# Side-chain choices in a minibinder for BAJALOKI3v1_770013

The target is the archaeal DNA-binding protein BAJALOKI3v1_770013.

Target sequence: MSDEEQLEELRQKKLEQLKQQAMQNQMAEEQQQAFEEQKYQIMRKILSPKGRQRLENIRMVKPQFAQQIELQLIQLYRAGRIRGEMSDREFKKLLQKITDSNKKKDFRIKKL

Starting binder sequence: SMSPAEIVAEVRRRLPPYARRQARQEAREAGDVSPEEINRRTEALLDGLVFITRAVLEIMEAQQ

Backbone model:
Amino acid sequence: MSDEEQLEELRQKKLEQLKQQAMQNQMAEEQQQAFEEQKYQIMRKILSPKGRQRLENIRMVKPQFAQQIELQLIQLYRAGRIRGEMSDREFKKLLQKITDSNKKKDFRIKKL
Amino acid sequence: SMSPAEIVAEVRRRLPPYARRQARQEAREAGDVSPEEINRRTEALLDGLVFITRAVLEIMEAQQ
């Protein structure tokens, strides 16, 4: 096999490698979109419309906090521990418990 | 179905990468990215995730 044929074969392998990487990136994006749609549908089963609006208001101000709540609710739903819709009153109670816990942590945080 | 203890164990098994990523971001914003501070923040975040899990379970059991 000549040097020119070896170089062309290497170029074709590199092109195929780049095509596979691009396809894998597209598949990962599609998987992420499907995952987000699945989370959306699960959250509609867990929270009332008022509860979902409340979560979205929280996301606008504290996106990591909203993500933490959402993550745990979804995990519990998939584990079969959330059997029915959480009412807005129950969701407000959850938020109050978390807020009260954070105030205790702030009050007791040691100086570094 | 998983018991509450098994659910908590699953949180502590699966979520450390998430908690560490958030802890590193918070440490950068606070100006202290030492490994010790990141570890401390990571554990605090994991404790918080466990707290949310237990609080949801408590509320949903009272619904029953």
């Amino acid at each position: 096999m000549s040097d020119e044929e070896q170089l062309e074969e290497l170029r074709q392998k590199k092109l195929e490698q780049l095509k596979q990487q691009a396809m894998q990136n597209q598949m990962a994006e599609e998987q992420q979109q499907a995952f987000e749609e699945q989370k959306y549908q699960i959250m509609r089963k867990i929270l009332s419309p008022k509860g979902r609006q409340r979560l979205e208001n929280i996301r606008m101000v504290k996106p990591q906090f909203a993500q933490q709540i959402e993550l745990q609710l979804i995990q519990l739903y998939r584990a079969g521990r959330i059997r029915g819709e959480m009412s807005d009153r129950e969701f407000k109670k959850l938020l109050q418990k978390i807020t009260d816990s954070n105030k205790k942590k702030d009050f007791r945080i040691k100086k570094l | 179905s998983m018991s509450p203890a098994e659910i908590v164990a699953e949180v502590r098994r699966r979520l450390p990468p998430y908690a560490r990523r958030q802890a590193r971001q918070e440490a950068r914003e606070a100006g202290d990215v030492s490994p010790e501070e990141i570890n401390r923040r990571t554990e605090a975040l994991l404790d918080g995730l466990v707290f949310i899990t237990r609080a949801v379970l408590e509320i949903m059991e009272a619904q029953q």

All structures and effects on binding described here are a prediction model's estimates, presumably reasonable but not measured.

## The core of helix 2

Trial 1 makes F51V in the binder's second helix and scores far above the starting design. Phe51 lies against target Lys97, Ile98 and Ser101, and the smaller valine keeps Ile98 and Ser101. Elsewhere, binder Glu26 reaches target Gln64 while some other packing lapses. Since the improvement comes with less contact, this site may accommodate a compact side chain more easily than an aromatic ring. The variant becomes the current lead.

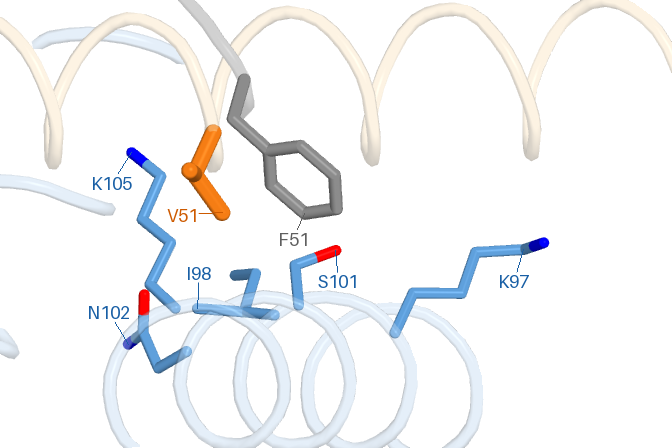
F51V near target Lys97, Ile98 and Ser101, with the old side chain gray, the new one orange and the target's residues blue. The close-ups each come from a single predicted structure, whose polar contacts are dashed; some don't hold up in repeat predictions, and the text doesn't count them.

Trial 2 combines T53K and V56I, a pair that is expected to enhance affinity. Lys53 gives up threonine's hydrogen bond to target Gln72 but rests against Gln72 and Leu76. Ile56 keeps valine's contacts with target Leu73, Leu76 and Leu94, and exchanges Ile82 for Gln72. Its extra carbon may fill this leucine-rich patch better, although neither substitution can be credited alone. Binder Tyr18 also gains a hydrogen bond to target Gln67. Both substitutions are carried forward.

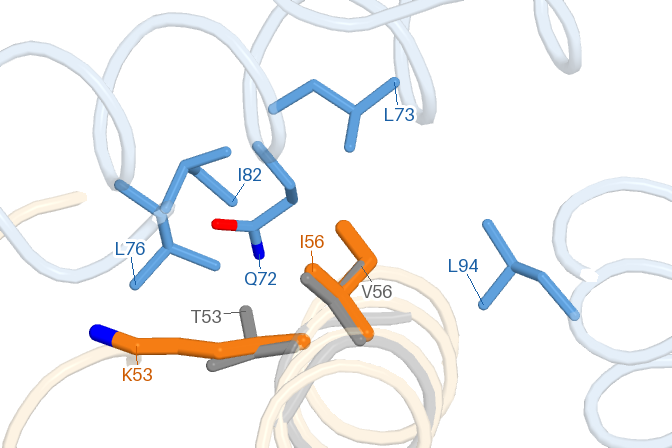
T53K and V56I with target Gln72, Leu73, Leu76, Ile82 and Leu94.

In trial 3, E26N and I52Y together are strongly disfavored by the calculation. In the current lead, Glu26 on helix 1 only grazes target Gln64, whereas Ile52 nestles among target Phe65, Gln68, Ile69, Gln72 and Ile98. The variant cannot be placed reliably on the target, so its contacts are unknown. Crowding by tyrosine in this enclosed site is a plausible cause, but E26N may contribute.

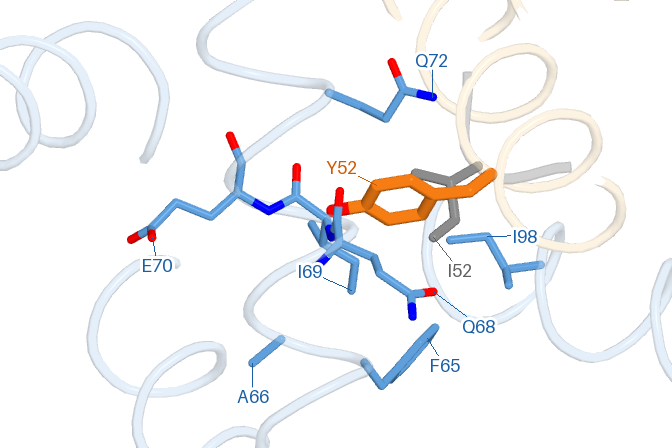
I52Y laid onto the current lead's pose, among target Phe65, Gln68, Ile69, Gln72 and Ile98.

Trial 4, K53Y, is inferior to the current lead by the score. Tyrosine touches target Gln72 and Leu76 just as lysine does, so the contacts do not explain the difference. Lys53 stays.

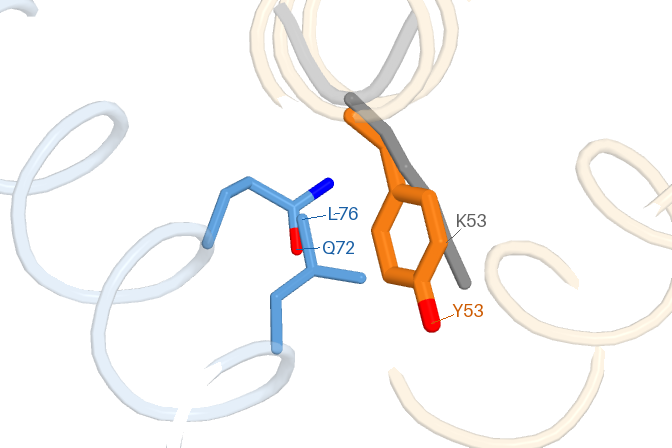
K53Y beside target Gln72 and Leu76.

## The charged edges

Trial 5 pairs D47E with E58W on helix 2 and is computed to be unfavorable. Asp47 only brushes target Lys105, and Glu47 finds no consistent partner. Tryptophan at 58 still leans on target Lys97 but cannot form glutamate's salt bridge to it. Binder Val51 and Ile59 also lose contact with target Ser101 and Lys97, respectively. The missing charge pair is the likeliest cost, though the two substitutions are not tested separately.

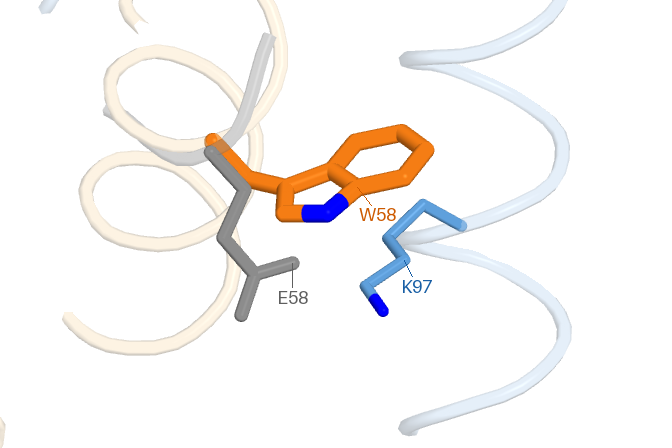
E58W next to target Lys97.

With M2E, trial 6 scores about level with the current lead. Met2, in the binder's N-terminal loop, lies against target Arg81, and glutamate turns that contact into a salt bridge, while binder Lys53 leaves target Gln72. A charge pair on a flexible end competes with water and may be worth no more than the packing it replaces. Met2 is retained.

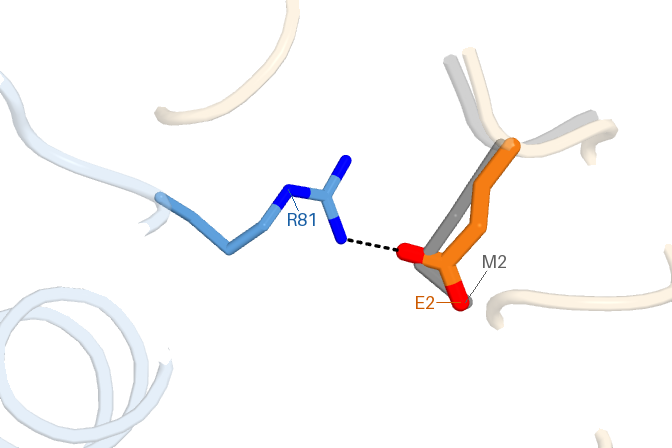
M2E next to target Arg81.

## Helix 1 and the neighboring face of helix 2

Trial 7 introduces Y18L on helix 1, which is expected to reduce affinity greatly. Tyr18 hydrogen-bonds to target Gln67 and sits against Leu71. Leucine preserves the nonpolar contact with Leu71 but has no group for the hydrogen bond, suggesting that hydrophobicity alone is not enough here.

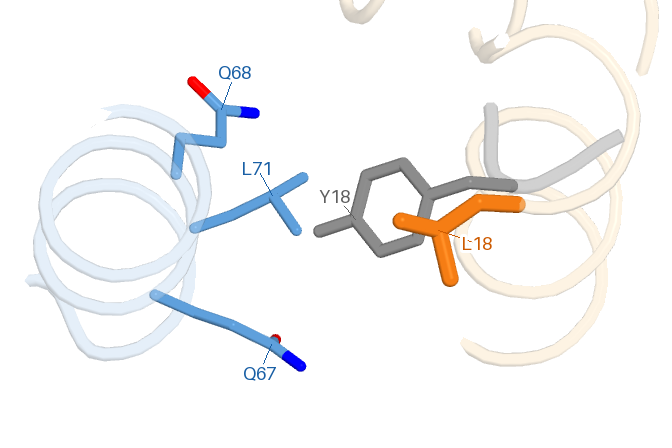
Y18L with target Gln67, Gln68 and Leu71.

Trial 8 makes L15V and E26D, both on helix 1, and scores far below the current lead. Leu15 lightly touches target Gln72 and Gln75, and valine has similarly faint contact with Leu71 and Gln75. Asp26 forms a hydrogen bond to target Gln64, which Glu26 only skims. These contacts offer no clear reason for so large a drop, and the new hydrogen bond does not prevent it.

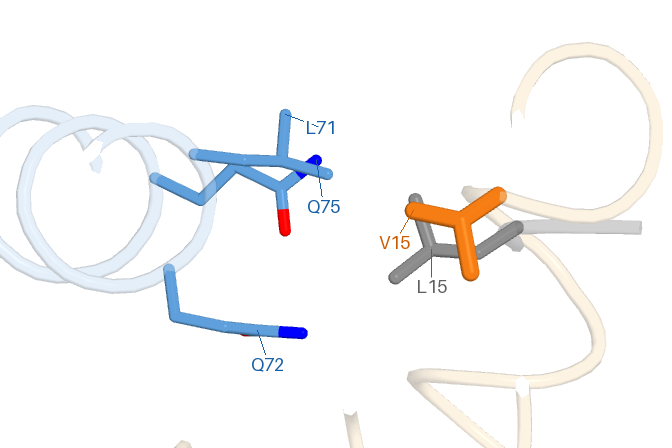
L15V near target Leu71, Gln72 and Gln75.

In trial 9, the helix 2 pair I56M and I59A is computed to be highly unfavorable. Met56 keeps isoleucine's partners and extends to target Ile69 and Ile98. Ile59 spans target Glu90, Lys93, Leu94 and Lys97, of which alanine reaches only Lys97. The binder shifts on the target, and its Tyr18 loses the hydrogen bond to target Gln67. Removing bulk at 59 may take away a support, or the longer methionine may displace the helix; the trial cannot distinguish these effects.

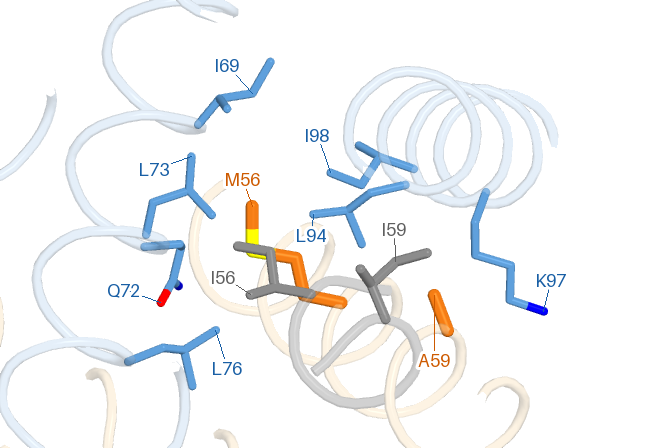
I56M and I59A with target Ile69, Gln72, Leu73, Leu76, Leu94, Lys97 and Ile98.

Trial 10 tests L15V alone, and the result is far inferior by the score. Valine again trades marginal contact with target Gln72 for marginal contact with Leu71, and binder Val51 loses target Ser101. L15V is therefore sufficient for a large drop without the E26D of trial 8. The contacts reveal little, but valine is shorter than leucine and branches next to the backbone, which may suit this helical position poorly.

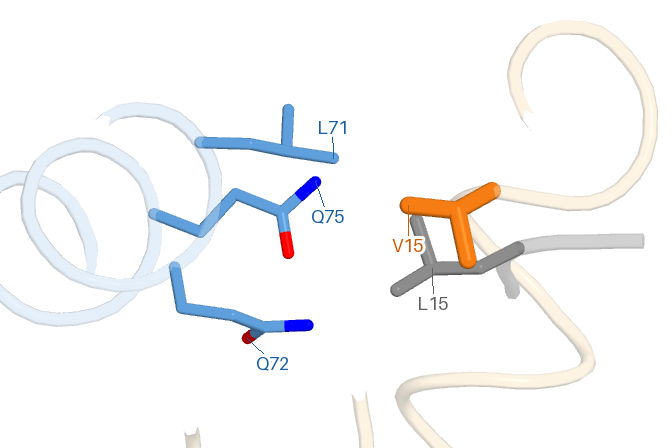
L15V as a single substitution, with target Leu71, Gln72 and Gln75.

Trial 11 joins V51Y to Q64D at the binder's C-terminus, and the calculation strongly disfavors the pair. Tyr51 keeps valine's contacts with target Ile98 and Ser101 and adds hydrogen bonds to Ser101 and the backbone of Lys97. Binder Ile59, however, loses its hold on that lysine. The binder's Gln64 just reaches target Arg83, while Asp64 has no stable contact. The result fits the suggestion from trial 1 that a ring is too bulky at 51, although Q64D may share responsibility.

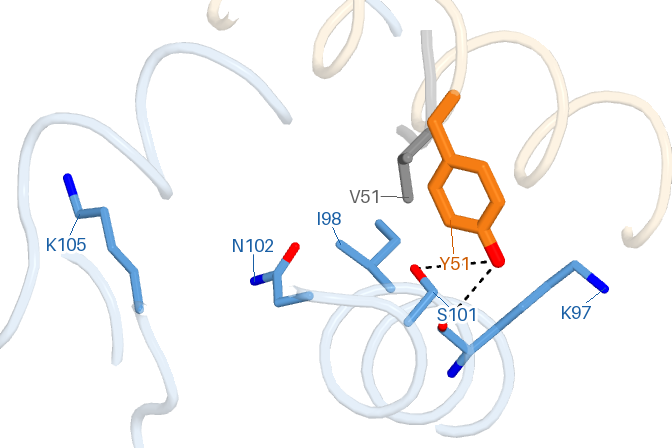
V51Y near target Lys97, Ile98, Ser101, Asn102 and Lys105.

## The target's glutamine-rich helix and nearby loop

Trial 12, L15N, is superior to the current lead by the score. Where leucine hardly meets target Gln72 and Gln75, asparagine hydrogen-bonds to both, and binder Arg14 comes to rest on Gln75. An amide can both donate and accept hydrogen bonds, making it a natural partner for glutamines. This apparently outweighs several losses: binder Leu49's backbone hydrogen bond and Lys53's packing, both with target Gln72, and binder Val51's contact with target Ser101. L15N joins the current lead.

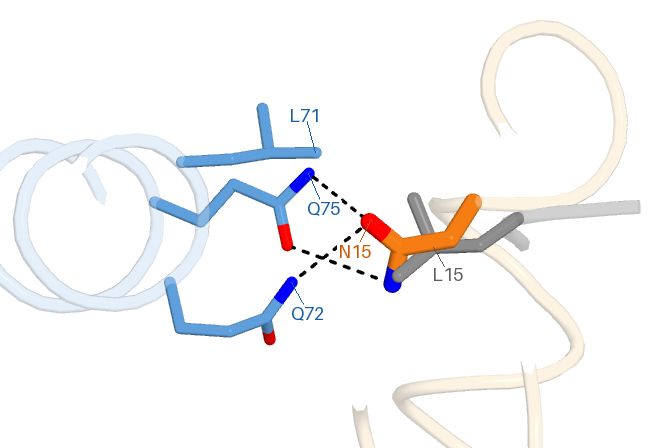
L15N with target Leu71, Gln72 and Gln75.

Trial 13 makes Y18N and is expected to reduce affinity sharply. In the current lead, Tyr18 lies across target Gln67, Gln68 and Leu71 and hydrogen-bonds to Gln67. With asparagine, the prediction settles on no trustworthy binding arrangement. The short amide probably lacks the reach and broad surface of the ring.

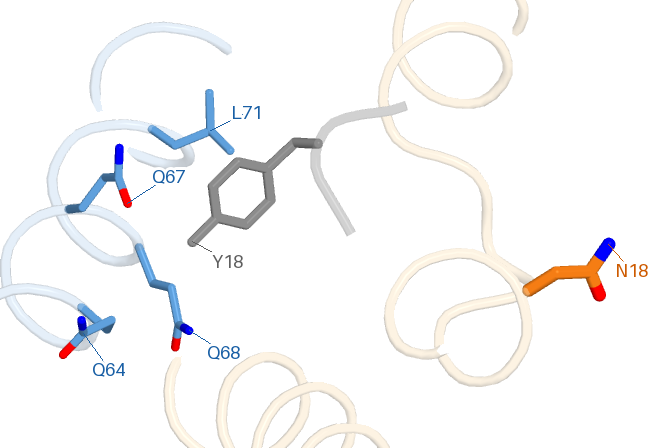
Y18N laid onto the current lead's pose, with target Gln64, Gln67, Gln68 and Leu71.

S1E, in trial 14, is computed to be roughly neutral. Serine and glutamate at the binder's first position both make only glancing contact with target Arg81, and a new contact between binder Gln22 and target Gln64 brings no evident benefit. The chain end may be too mobile to hold a charge pair. Ser1 stays.

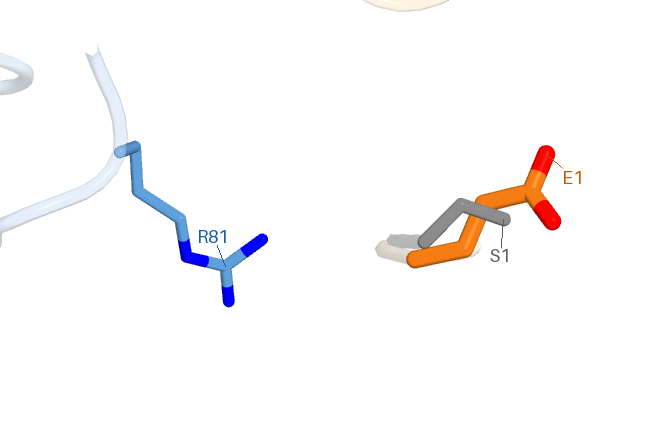
S1E near target Arg81.

Trial 15 introduces I52V on helix 2 and scores below the current lead. Valine keeps target Ile69, Gln72 and Ile98 but no longer reaches Phe65 or Gln68. Contacts elsewhere move both ways: binder Glu26, for example, gains a hydrogen bond to target Gln64, while binder Tyr18 loses target Gln68. Removing one carbon seems to leave the pocket underfilled, whereas the tyrosine of trial 3 may overfill it.

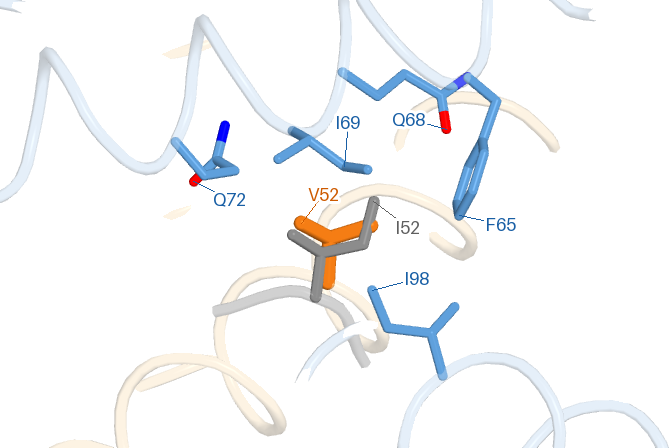
I52V among target Phe65, Gln68, Ile69, Gln72 and Ile98.

In trial 16, Y18R is heavily disfavored by the calculation. Arginine retains target Leu71 but loses tyrosine's hydrogen bond to Gln67 and its packing against Gln67 and Gln68. The hydrogen bond from binder Asn15 to target Gln72 also disappears. Arginine has length and polar groups, so what it lacks is probably the shape of a rigid ring tipped with a hydroxyl.

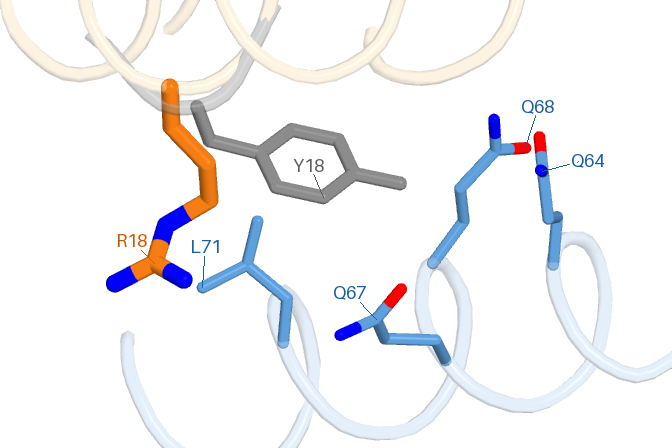
Y18R with target Gln64, Gln67, Gln68 and Leu71.

## The whole interface

The best design in the series is that of trial 12, which carries L15N, F51V, T53K and V56I. It scores far above the starting design, and its interface is predicted with confidence.

Final binder sequence: SMSPAEIVAEVRRRNPPYARRQARQEAREAGDVSPEEINRRTEALLDGLVVIKRAILEIMEAQQ

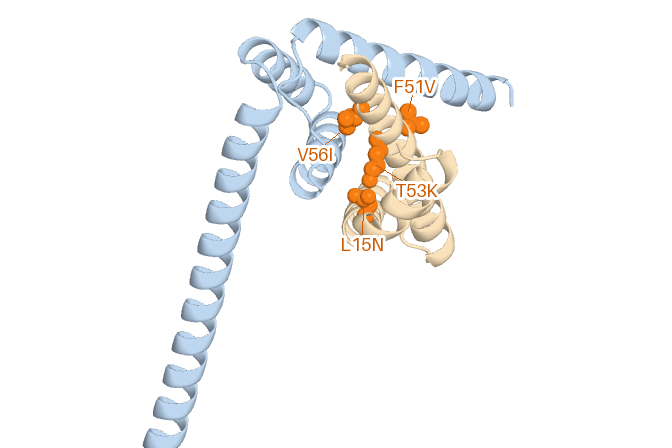
The final complex, with the target pale blue, the binder pale orange and the side chains that differ from the start as orange spheres.

The predictions favor a closely fitted aliphatic face on binder helix 2. Ile52 fills the pocket around target Phe65, Ile69 and Ile98 better than valine does, and a compact valine suits position 51 beside target Ile98. Binder Ile56 meets target Leu73, Leu76 and Leu94, and binder Ile59 covers the target helix from Glu90 to Lys97. Alongside them, the binder's Lys53 is preferred to tyrosine and its Glu58 pairs with target Lys97. The evidence for positions 56, 58 and 59 comes only from paired substitutions.

On helix 1, the predictions favor side chains that hydrogen-bond to the target's glutamines: Asn15 for Gln72 and Gln75, and Tyr18 for Gln67, with its ring across Gln68 and Leu71.

The calculations argue against valine at binder position 15 and against leucine, asparagine or arginine at 18. Every variant that introduces an aromatic ring at 51, 52, 53 or 58 also scores lower, though most carry a second substitution. Acidic residues at the N-terminus, near target Arg81, are predicted to make little difference.